# Side-chain swaps in a nanobody designed against Oscillospiraceae MIF

Target, macrophage migration inhibitory factor (MIF) from Oscillospiraceae: MPFLDVRTSCPVSSEQETLLKAELGKAISLIPGKSESSLMAQFTDNCRLWMGGEQDGPIAFVNVMIYGTAAQEACERFQAAVIPLLERELGAKHVYLKFEEVSRWFWN

Starting nanobody: EVQLVESGGGLVQAGGSLRLFCAASGFTFSDYFTAWLRQAPGKRREWVALITTVGFTAYADSVKDRFTISRDNAKNTVSLQMNSLKPEDTAIYFCARLDDGSFDLWGQGTQVTVSS

Structure prediction before any mutation:
């Protein structure tokens, strides 16, 4: 039951979104108990993002929301698959990626 | 038939180097994340290295800067170059494919023994 909230200050083309969605779907399986079949992802581009008091970008923010918990090493594997991808595909100059562990999650 | 086969294991002295290979049949490595994991006697299986479909790599802290994972798409193989080996690196090394929710395909493993 993961949700990826991906926010960027730059535009994300249809081709970039397809590649990013595919790689993120594979990367979520690095978190034990998570799979692409349960993954929901949202891309919000052209955000008014600031870093260090500047808009010098591109800037990306990724919130990885998961039901339950994940070990530190699993989170480190996930970020290692994702942060360089955003740097290469979007030219992201600044990337924050965080995990948000949630104890209550409902689904159909 | 879909399978992975590891090779290249053996006995090596501390400080030495060894290169492991993983060959895939029935599927293309570049379509999947691939990991090397290892299991030492009496220990839990631990991840060692990862390569993504687009070629980014990650390493466990214990092997960082000593081990290098790479992929050869023409040969449909993944390899692990292991340098500056330590007795603590003694383990059975496994190549594994990551698919939707799990490592769904494993090789039989190859033994690496590092003598002091």
């Amino acid at each position: 039951m993961p949700f990826l909230d991906v926010r960027t200050s730059c535009p994300v083309s249809s081709e970039q979104e397809t590649l990013l969605k595919a790689e993120l779907g594979k990367a979520i399986s690095l978190i034990p108990g998570k799979s692409e079949s349960s993954l929901m992802a949202q891309f919000t581009d052209n955000c008014r993002l600031w870093m260090g008091g500047e808009q010098d970008g591109p800037i990306a923010f990724v919130n990885v929301m998961i039901y339950g918990t994940a070990a530190q090493e699993a989170c480190e594997r996930f970020q290692a698959a994702v942060i360089p991808l955003l740097e290469r595909e979007l030219g992201a100059k600044h990337v924050y990626l965080k995990f948000e562990e949630v104890s209550r999650w409902f689904w159909n | 038939e879909v399978q992975l086969v590891e090779s290249g294991g053996g006995l090596v002295q501390a400080g030495g180097s060894l290169r492991l290979f993983c060959a895939a049949s029935g599927f293309t490595f570049s379509d999947y994340f691939t990991a090397w994991l290892r299991q030492a006697p009496g220990k839990r299986r631990e991840w060692v290295a990862l390569i993504t479909t687009v070629g980014f790599t990650a390493y466990a802290d214990s092997v960082k800067d000593r081990f290098t994972i790479s992929r050869d798409n023409a040969k449909n193989t993944v390899s692990l170059q292991m340098n500056s080996l330590k007795p603590e690196d003694t383990a059975i090394y496994f190549c594994a494919r990551l698919d939707d929710g799990s490592f769904d395909l494993w090789g039989q493993g190859t033994q690496v023994t590092v003598s002091s």

The site spans two helical stretches of MIF, roughly L19–L30 and E73–E89, and the loop region following L30. At the start, nanobody F33, L50 and T52 cover a nonpolar patch that includes MIF L30 and A81. In CDR2, T53 hydrogen-bonds to MIF E23, while V54 and F56 lie against MIF R88. CDR3 meets MIF S29 and L30, and framework W47 rests on MIF R77.

All structures and binding changes described here are computed, not measured. Numbering is sequential along each chain, rather than by an antibody scheme. Each variant is built from and compared with the reference, the best design up to that point.

## T53→N

With T53→N, predicted affinity falls sharply. The CDR2 threonine hydrogen-bonds to MIF E23 and lies against K26, whereas the variant cannot be placed reliably on the target. Asparagine can also donate a hydrogen bond, but probably lacks the right reach and branched shape.

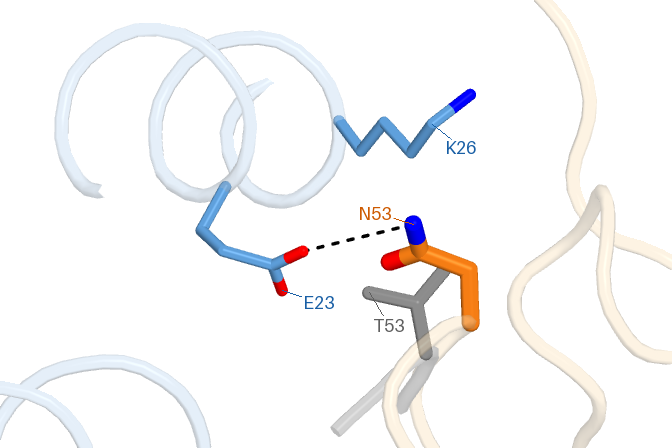
T53→N beside MIF E23 and K26, with the old side chain gray, the new one orange and target residues blue. The close-ups each come from a single predicted structure, whose polar contacts are dashed; the description keeps to bonds found in a majority of the models.

## D100→S

The D100→S variant is predicted to bind much more weakly. The CDR3 aspartate only grazes MIF S29, S35, E36 and S37, yet serine leaves no dependable model of the complex. Such light contacts do not explain the loss.

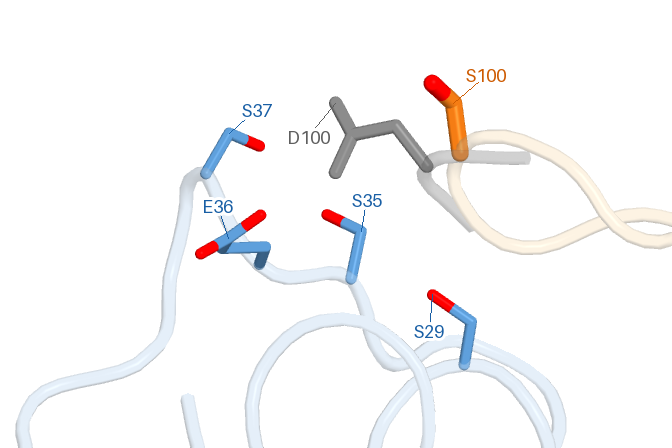
D100→S with MIF S29, S35, E36 and S37.

## F33→W + T53→H + V54→N + F56→M

Together, F33→W + T53→H + V54→N + F56→M give a large predicted loss. The original residues span the site, from MIF E23, K26 and L30 across to P84, L85 and R88. With all of them replaced, the binding arrangement is uncertain, and no single swap can be blamed.

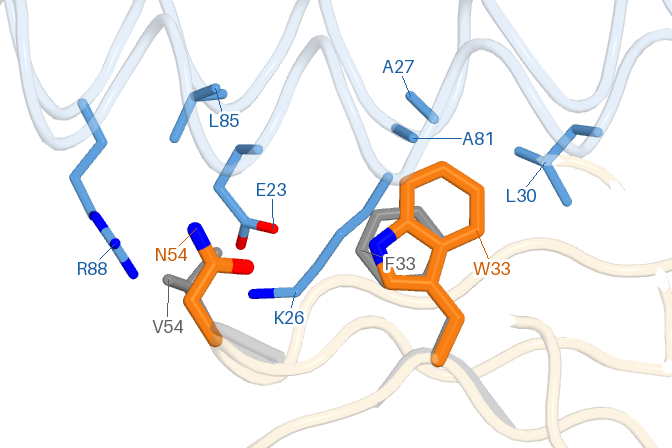
F33→W and V54→N, overlaid on the reference pose, with MIF residues including E23, K26, L30 and R88.

## D100→L

Predicted binding is far weaker with D100→L. Leucine is similar to aspartate in shape but nonpolar, and no trustworthy complex emerges. It may be poorly suited to the polar surface around MIF S35 and E36.

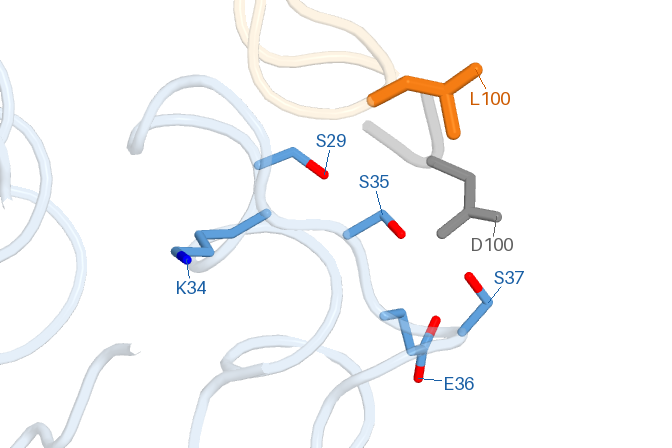
D100→L with MIF S29, K34, S35, E36 and S37.

## F56→A

F56→A is predicted to bind much worse. The CDR2 ring covers MIF P84, L85 and R88, while alanine only brushes the last two. Nanobody F33 and T52 lose MIF A81, although L50 picks it up and A58 reaches MIF A80. A methyl group is probably too small to cover this largely nonpolar patch.

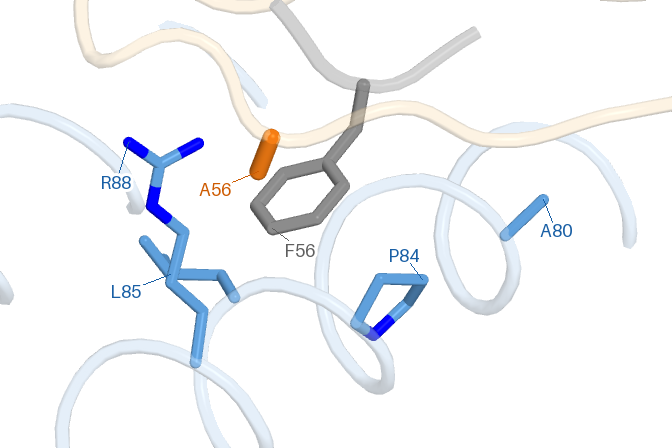
F56→A with MIF A80, P84, L85 and R88.

## D100→Y

Predicted affinity falls steeply with D100→Y, and the position of the nanobody is again unresolved. Small polar, aliphatic and aromatic replacements all fare badly in this background. The aspartate may therefore matter through its charge or its effect on CDR3 shape, more than through direct contact.

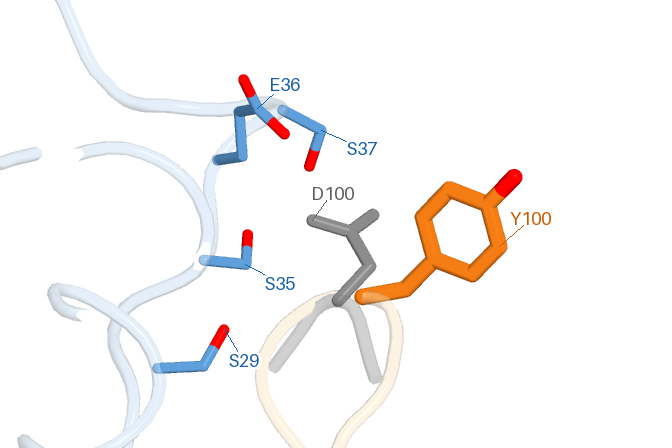
D100→Y, overlaid on the reference pose, with MIF S29, S35, E36 and S37.

## D99→G

D99→G gives a large predicted gain and becomes the reference. The CDR3 aspartate has no stable contact with the target, whereas glycine makes a backbone hydrogen bond to MIF S29. Neighboring D100 also settles against MIF S35. Glycine allows backbone angles that other residues disfavor, which plausibly lets the loop fit closer to the target.

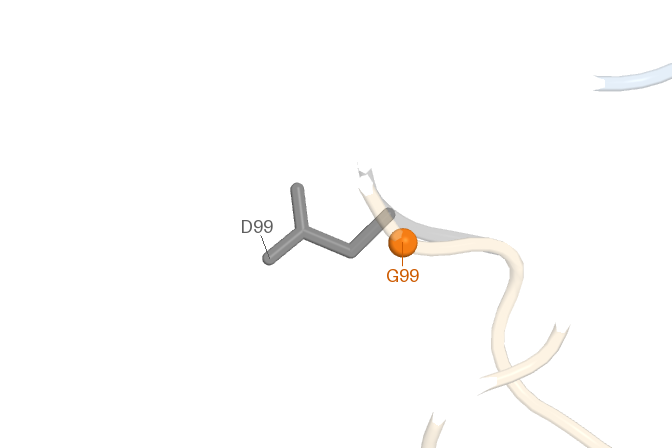
D99→G, with no MIF residue close enough to be drawn.

## V54→I

The V54→I variant is predicted to bind more weakly. Valine touches MIF E23 and R88 and makes a backbone hydrogen bond to R88. Isoleucine keeps E23 and reaches MIF L19, but gives up R88. Nanobody F33 also loses MIF A81, and D100 loses S35. In this background, the extra carbon appears to shift CDR2 unfavorably.

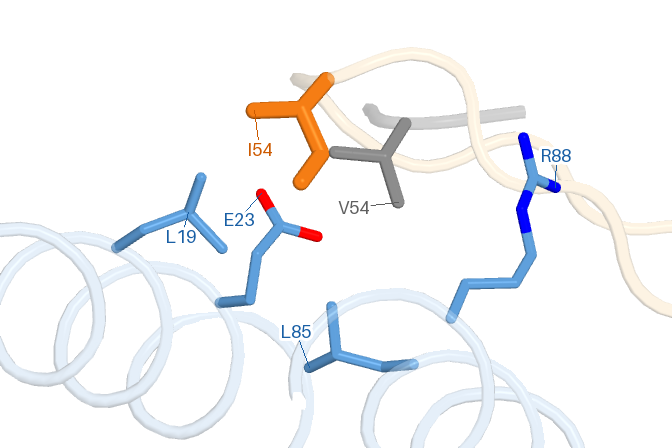
V54→I with MIF L19, E23, L85 and R88.

## F56→V

Predicted affinity rises with F56→V, which is carried into the reference. Valine keeps the contacts with MIF P84 and L85 and releases R88. Nanobody W47 and A58 now meet MIF A80, and W47 gains a backbone hydrogen bond to MIF E73. In exchange, F33 and T52 lose MIF A81, and D31 loses its bond to MIF K26.

Unlike alanine, valine seems large enough to cover the patch, while being compact enough to let the framework approach the helix.

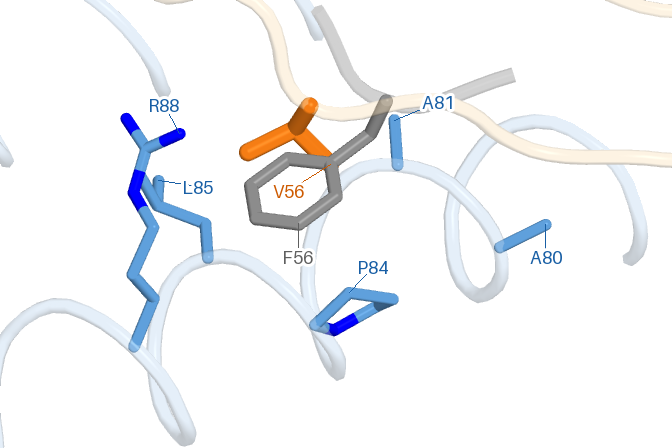
F56→V with MIF A80, A81, P84, L85 and R88.

## V54→D

V54→D brings a predicted loss. Aspartate keeps the backbone bond to MIF R88, adds a salt bridge to it, and reaches MIF L19 and L85. However, its charge sits close to MIF E89, with E23 also adjacent. Repulsion and the cost of burying a carboxylate may outweigh the bridge. Nanobody F33 also loses MIF L30, and W47 loses A80.

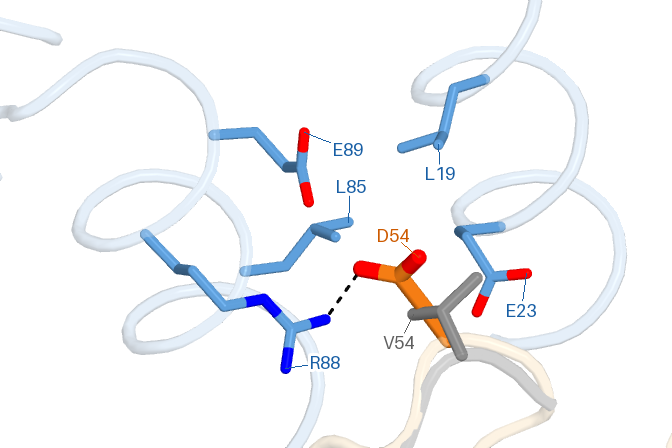
V54→D with MIF L19, E23, L85, R88 and E89.

## S30→K + T34→V + V54→I + A58→G

The combination S30→K + T34→V + V54→I + A58→G is predicted to bind more tightly and becomes the reference. Nanobody positions 30 and 34, in CDR1, make no lasting target contact before or after. I54 here retains both MIF E23 and R88, including the backbone bond, while G58 only skims the MIF A80 that alanine rested on.

Nanobody D31 regains its bond to MIF K26 and L50 reaches R77, although F33 loses MIF L30 and E46 comes near the like-charged MIF E73. No one swap can be credited. The contrast with V54→I alone suggests that the fit of isoleucine depends on its surroundings.

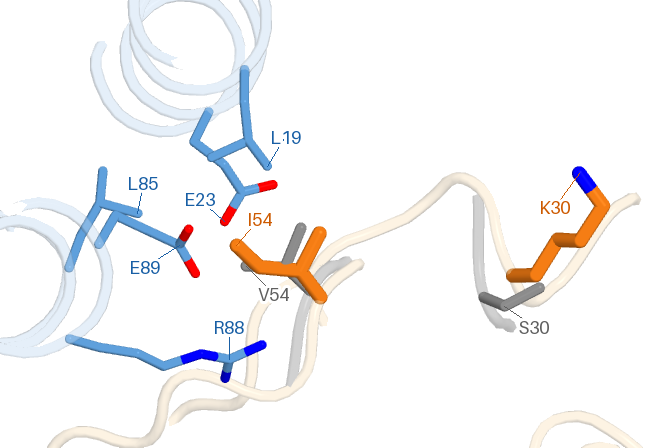
V54→I and S30→K, with MIF L19, E23, L85, R88 and E89.

## F33→N + I54→D + V56→F + F103→V

Predicted binding is much weaker with F33→N + I54→D + V56→F + F103→V. In the reference, F33 lies on MIF E23, K26 and A27, I54 and V56 flank MIF R88, and F103 lightly touches MIF L30 and R77. The variant has no reliably modelled interface. Trading nonpolar contacts for polar groups may contribute, but the effects cannot be separated.

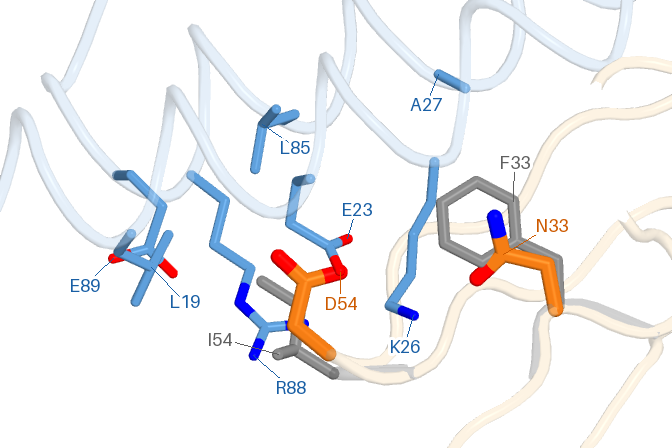
I54→D and F33→N, overlaid on the reference pose, with MIF residues including E23, K26, A27 and R88.

## F33→N

On its own, F33→N is predicted to bind far worse. The contacts of the CDR1 ring with MIF E23, K26 and A27 give way to a faint touch on MIF P32. Nanobody D31 loses its bond to MIF K26, and L50 leaves MIF L30. The ring probably seats the nanobody on this helix in a way that a small amide cannot.

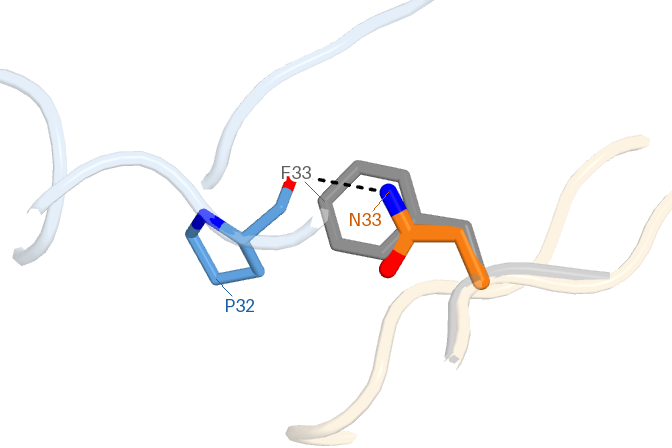
F33→N and MIF P32, with the reference nanobody overlaid on the new pose.

## F103→L

Predicted affinity falls with F103→L. The CDR3 phenylalanine is only marginally in contact with MIF L30 and R77, and leucine makes no persistent contact. The backbone bond from nanobody G99 to MIF S29 also disappears, suggesting that the ring helps hold the loop in shape.

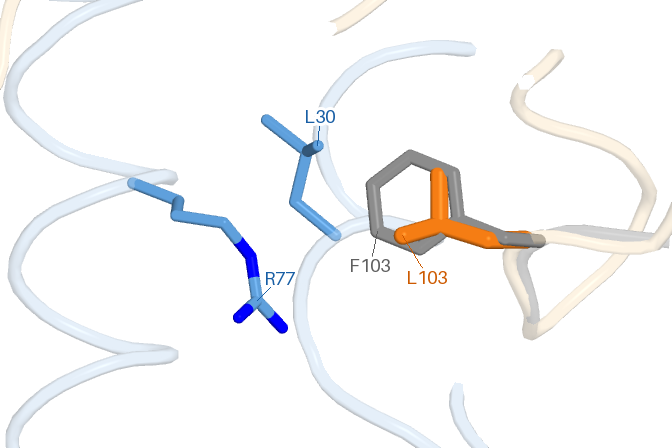
F103→L with MIF L30 and R77.

## T52→F

T52→F is predicted to bind worse. In the reference, this CDR2 threonine hydrogen-bonds to MIF E23. Phenylalanine lies against MIF E23, A81 and L85 but has no hydroxyl for that bond. Nanobody D31 also loses its bond to MIF K26, and W47 its packing on E73. The added nonpolar surface apparently does not repay these losses.

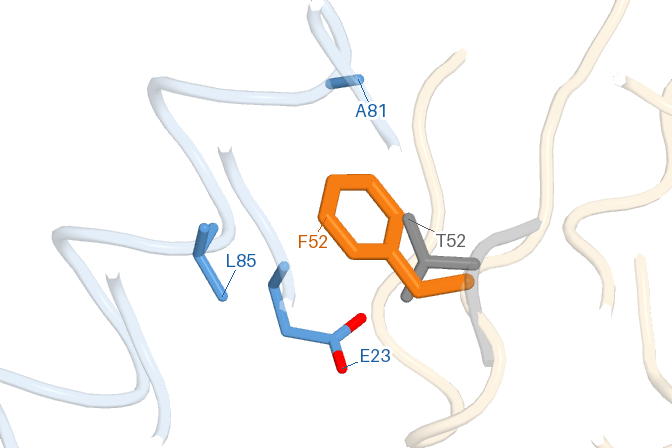
T52→F with MIF E23, A81 and L85.

## G101→Y

G101→Y leaves predicted binding essentially unchanged, and the reference stands. Tyrosine preserves the backbone bonds from this CDR3 position to MIF S29 and G33, adds one to K34, and lies along MIF G33, K34 and S35. There is room for a ring, but the extra contact brings no clear benefit.

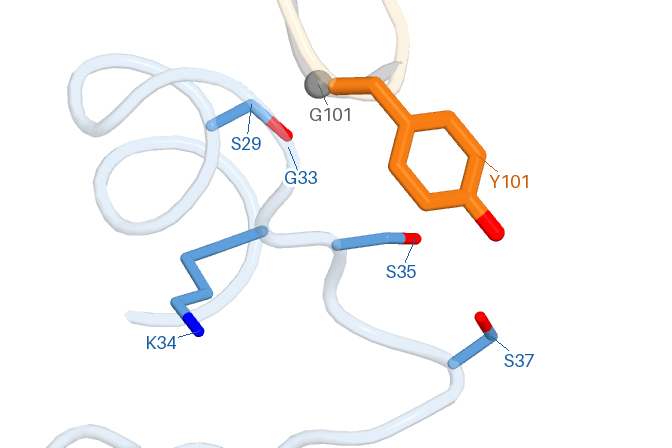
G101→Y with MIF S29, G33, K34, S35 and S37.

## G55→S

Predicted affinity stays about level with G55→S, which is not retained. Both residues only brush MIF R88, so this CDR2 position seems to tolerate a small side chain without using it. Nanobody E46 is no longer close to MIF E73, with no evident net benefit.

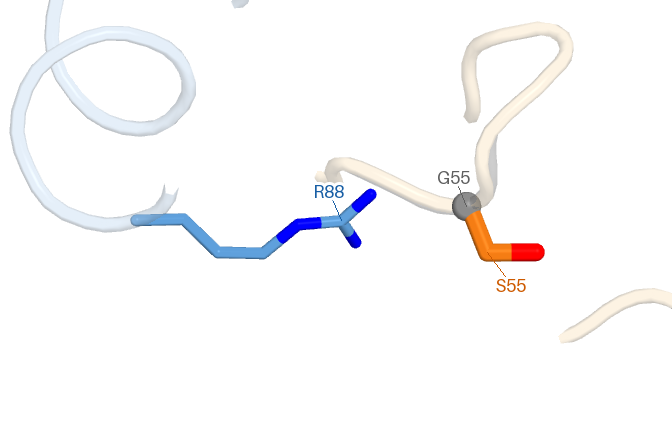
G55→S beside MIF R88.

## I54→P

I54→P produces a large predicted loss. Proline keeps the contact with MIF E23 and the backbone bond to R88, but no longer lies against R88. Nanobody T52 loses its hydrogen bond to MIF E23, and F33 loses contact with the same residue. The constrained proline backbone probably distorts CDR2, unsettling the neighboring contacts.

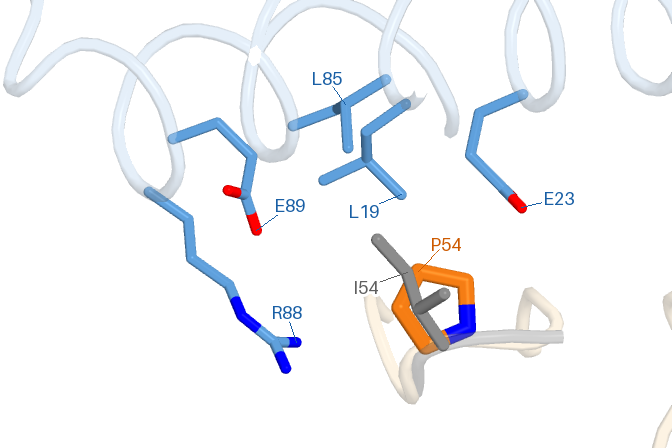
I54→P with MIF L19, E23, L85, R88 and E89.

## K30→S + I54→V + V56→F + G58→A

The variant K30→S + I54→V + V56→F + G58→A is predicted to bind more weakly. These swaps restore starting residues, and their own contacts change little. Elsewhere, nanobody F33 trades MIF E23 for L30, T52 regains MIF A81, and W47 loses its backbone bond to MIF E73. The result agrees with the earlier preference for V56, though it does not isolate that position.

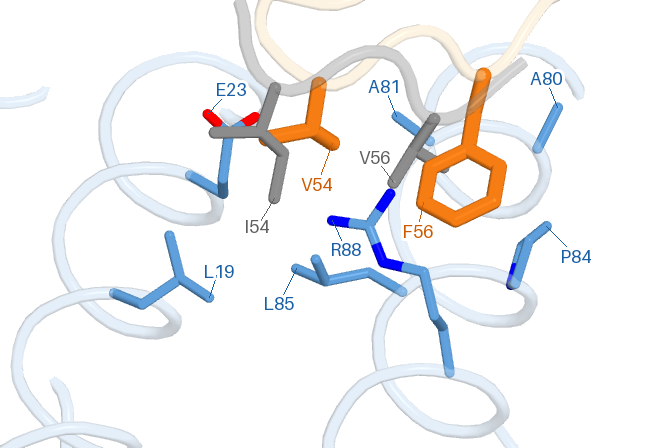
V56→F and I54→V with MIF residues including E23, P84, L85 and R88.

## S30→K + T34→V + V54→I + F56→V + A58→G + D99→G

The best design overall carries these six swaps. It is predicted to bind far more tightly than the starting nanobody, and its interface is modelled with confidence.

Final nanobody: EVQLVESGGGLVQAGGSLRLFCAASGFTFKDYFVAWLRQAPGKRREWVALITTIGVTGYADSVKDRFTISRDNAKNTVSLQMNSLKPEDTAIYFCARLGDGSFDLWGQGTQVTVSS

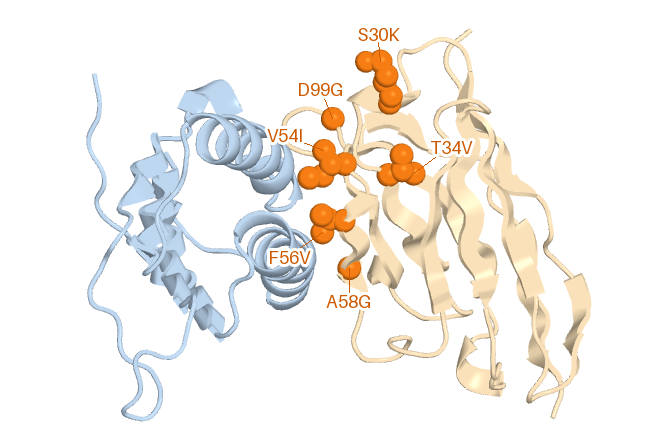
The final complex, with MIF pale blue, the nanobody pale orange and side chains that differ from the start as orange spheres.

## What the predictions favor at this site

On the MIF helix bearing E23, K26 and A27, the predictions favor an aromatic ring at nanobody position 33, with threonines at 52 and 53 hydrogen-bonding to MIF E23. Position 54 suits a branched nonpolar residue between MIF E23 and R88, either valine or isoleucine depending on the background. Over MIF P84 and L85, valine at 56 is preferred to both phenylalanine and alanine. Nanobody W47 and L50 complete the contact around MIF E73, R77, A80 and A81, though neither is varied here.

In CDR3, L98 rests on MIF S29 and L30, and backbone hydrogen bonds tie the loop to MIF S29 and G33. Glycine is favored at 99, and glycine or tyrosine serves at 101. D100 and F103 are best kept despite their light contacts.

The predictions disfavor asparagine at nanobody positions 33 and 53, phenylalanine at 52, and aspartate or proline at 54. An added salt bridge or a larger contact patch does not by itself strengthen predicted binding at this site.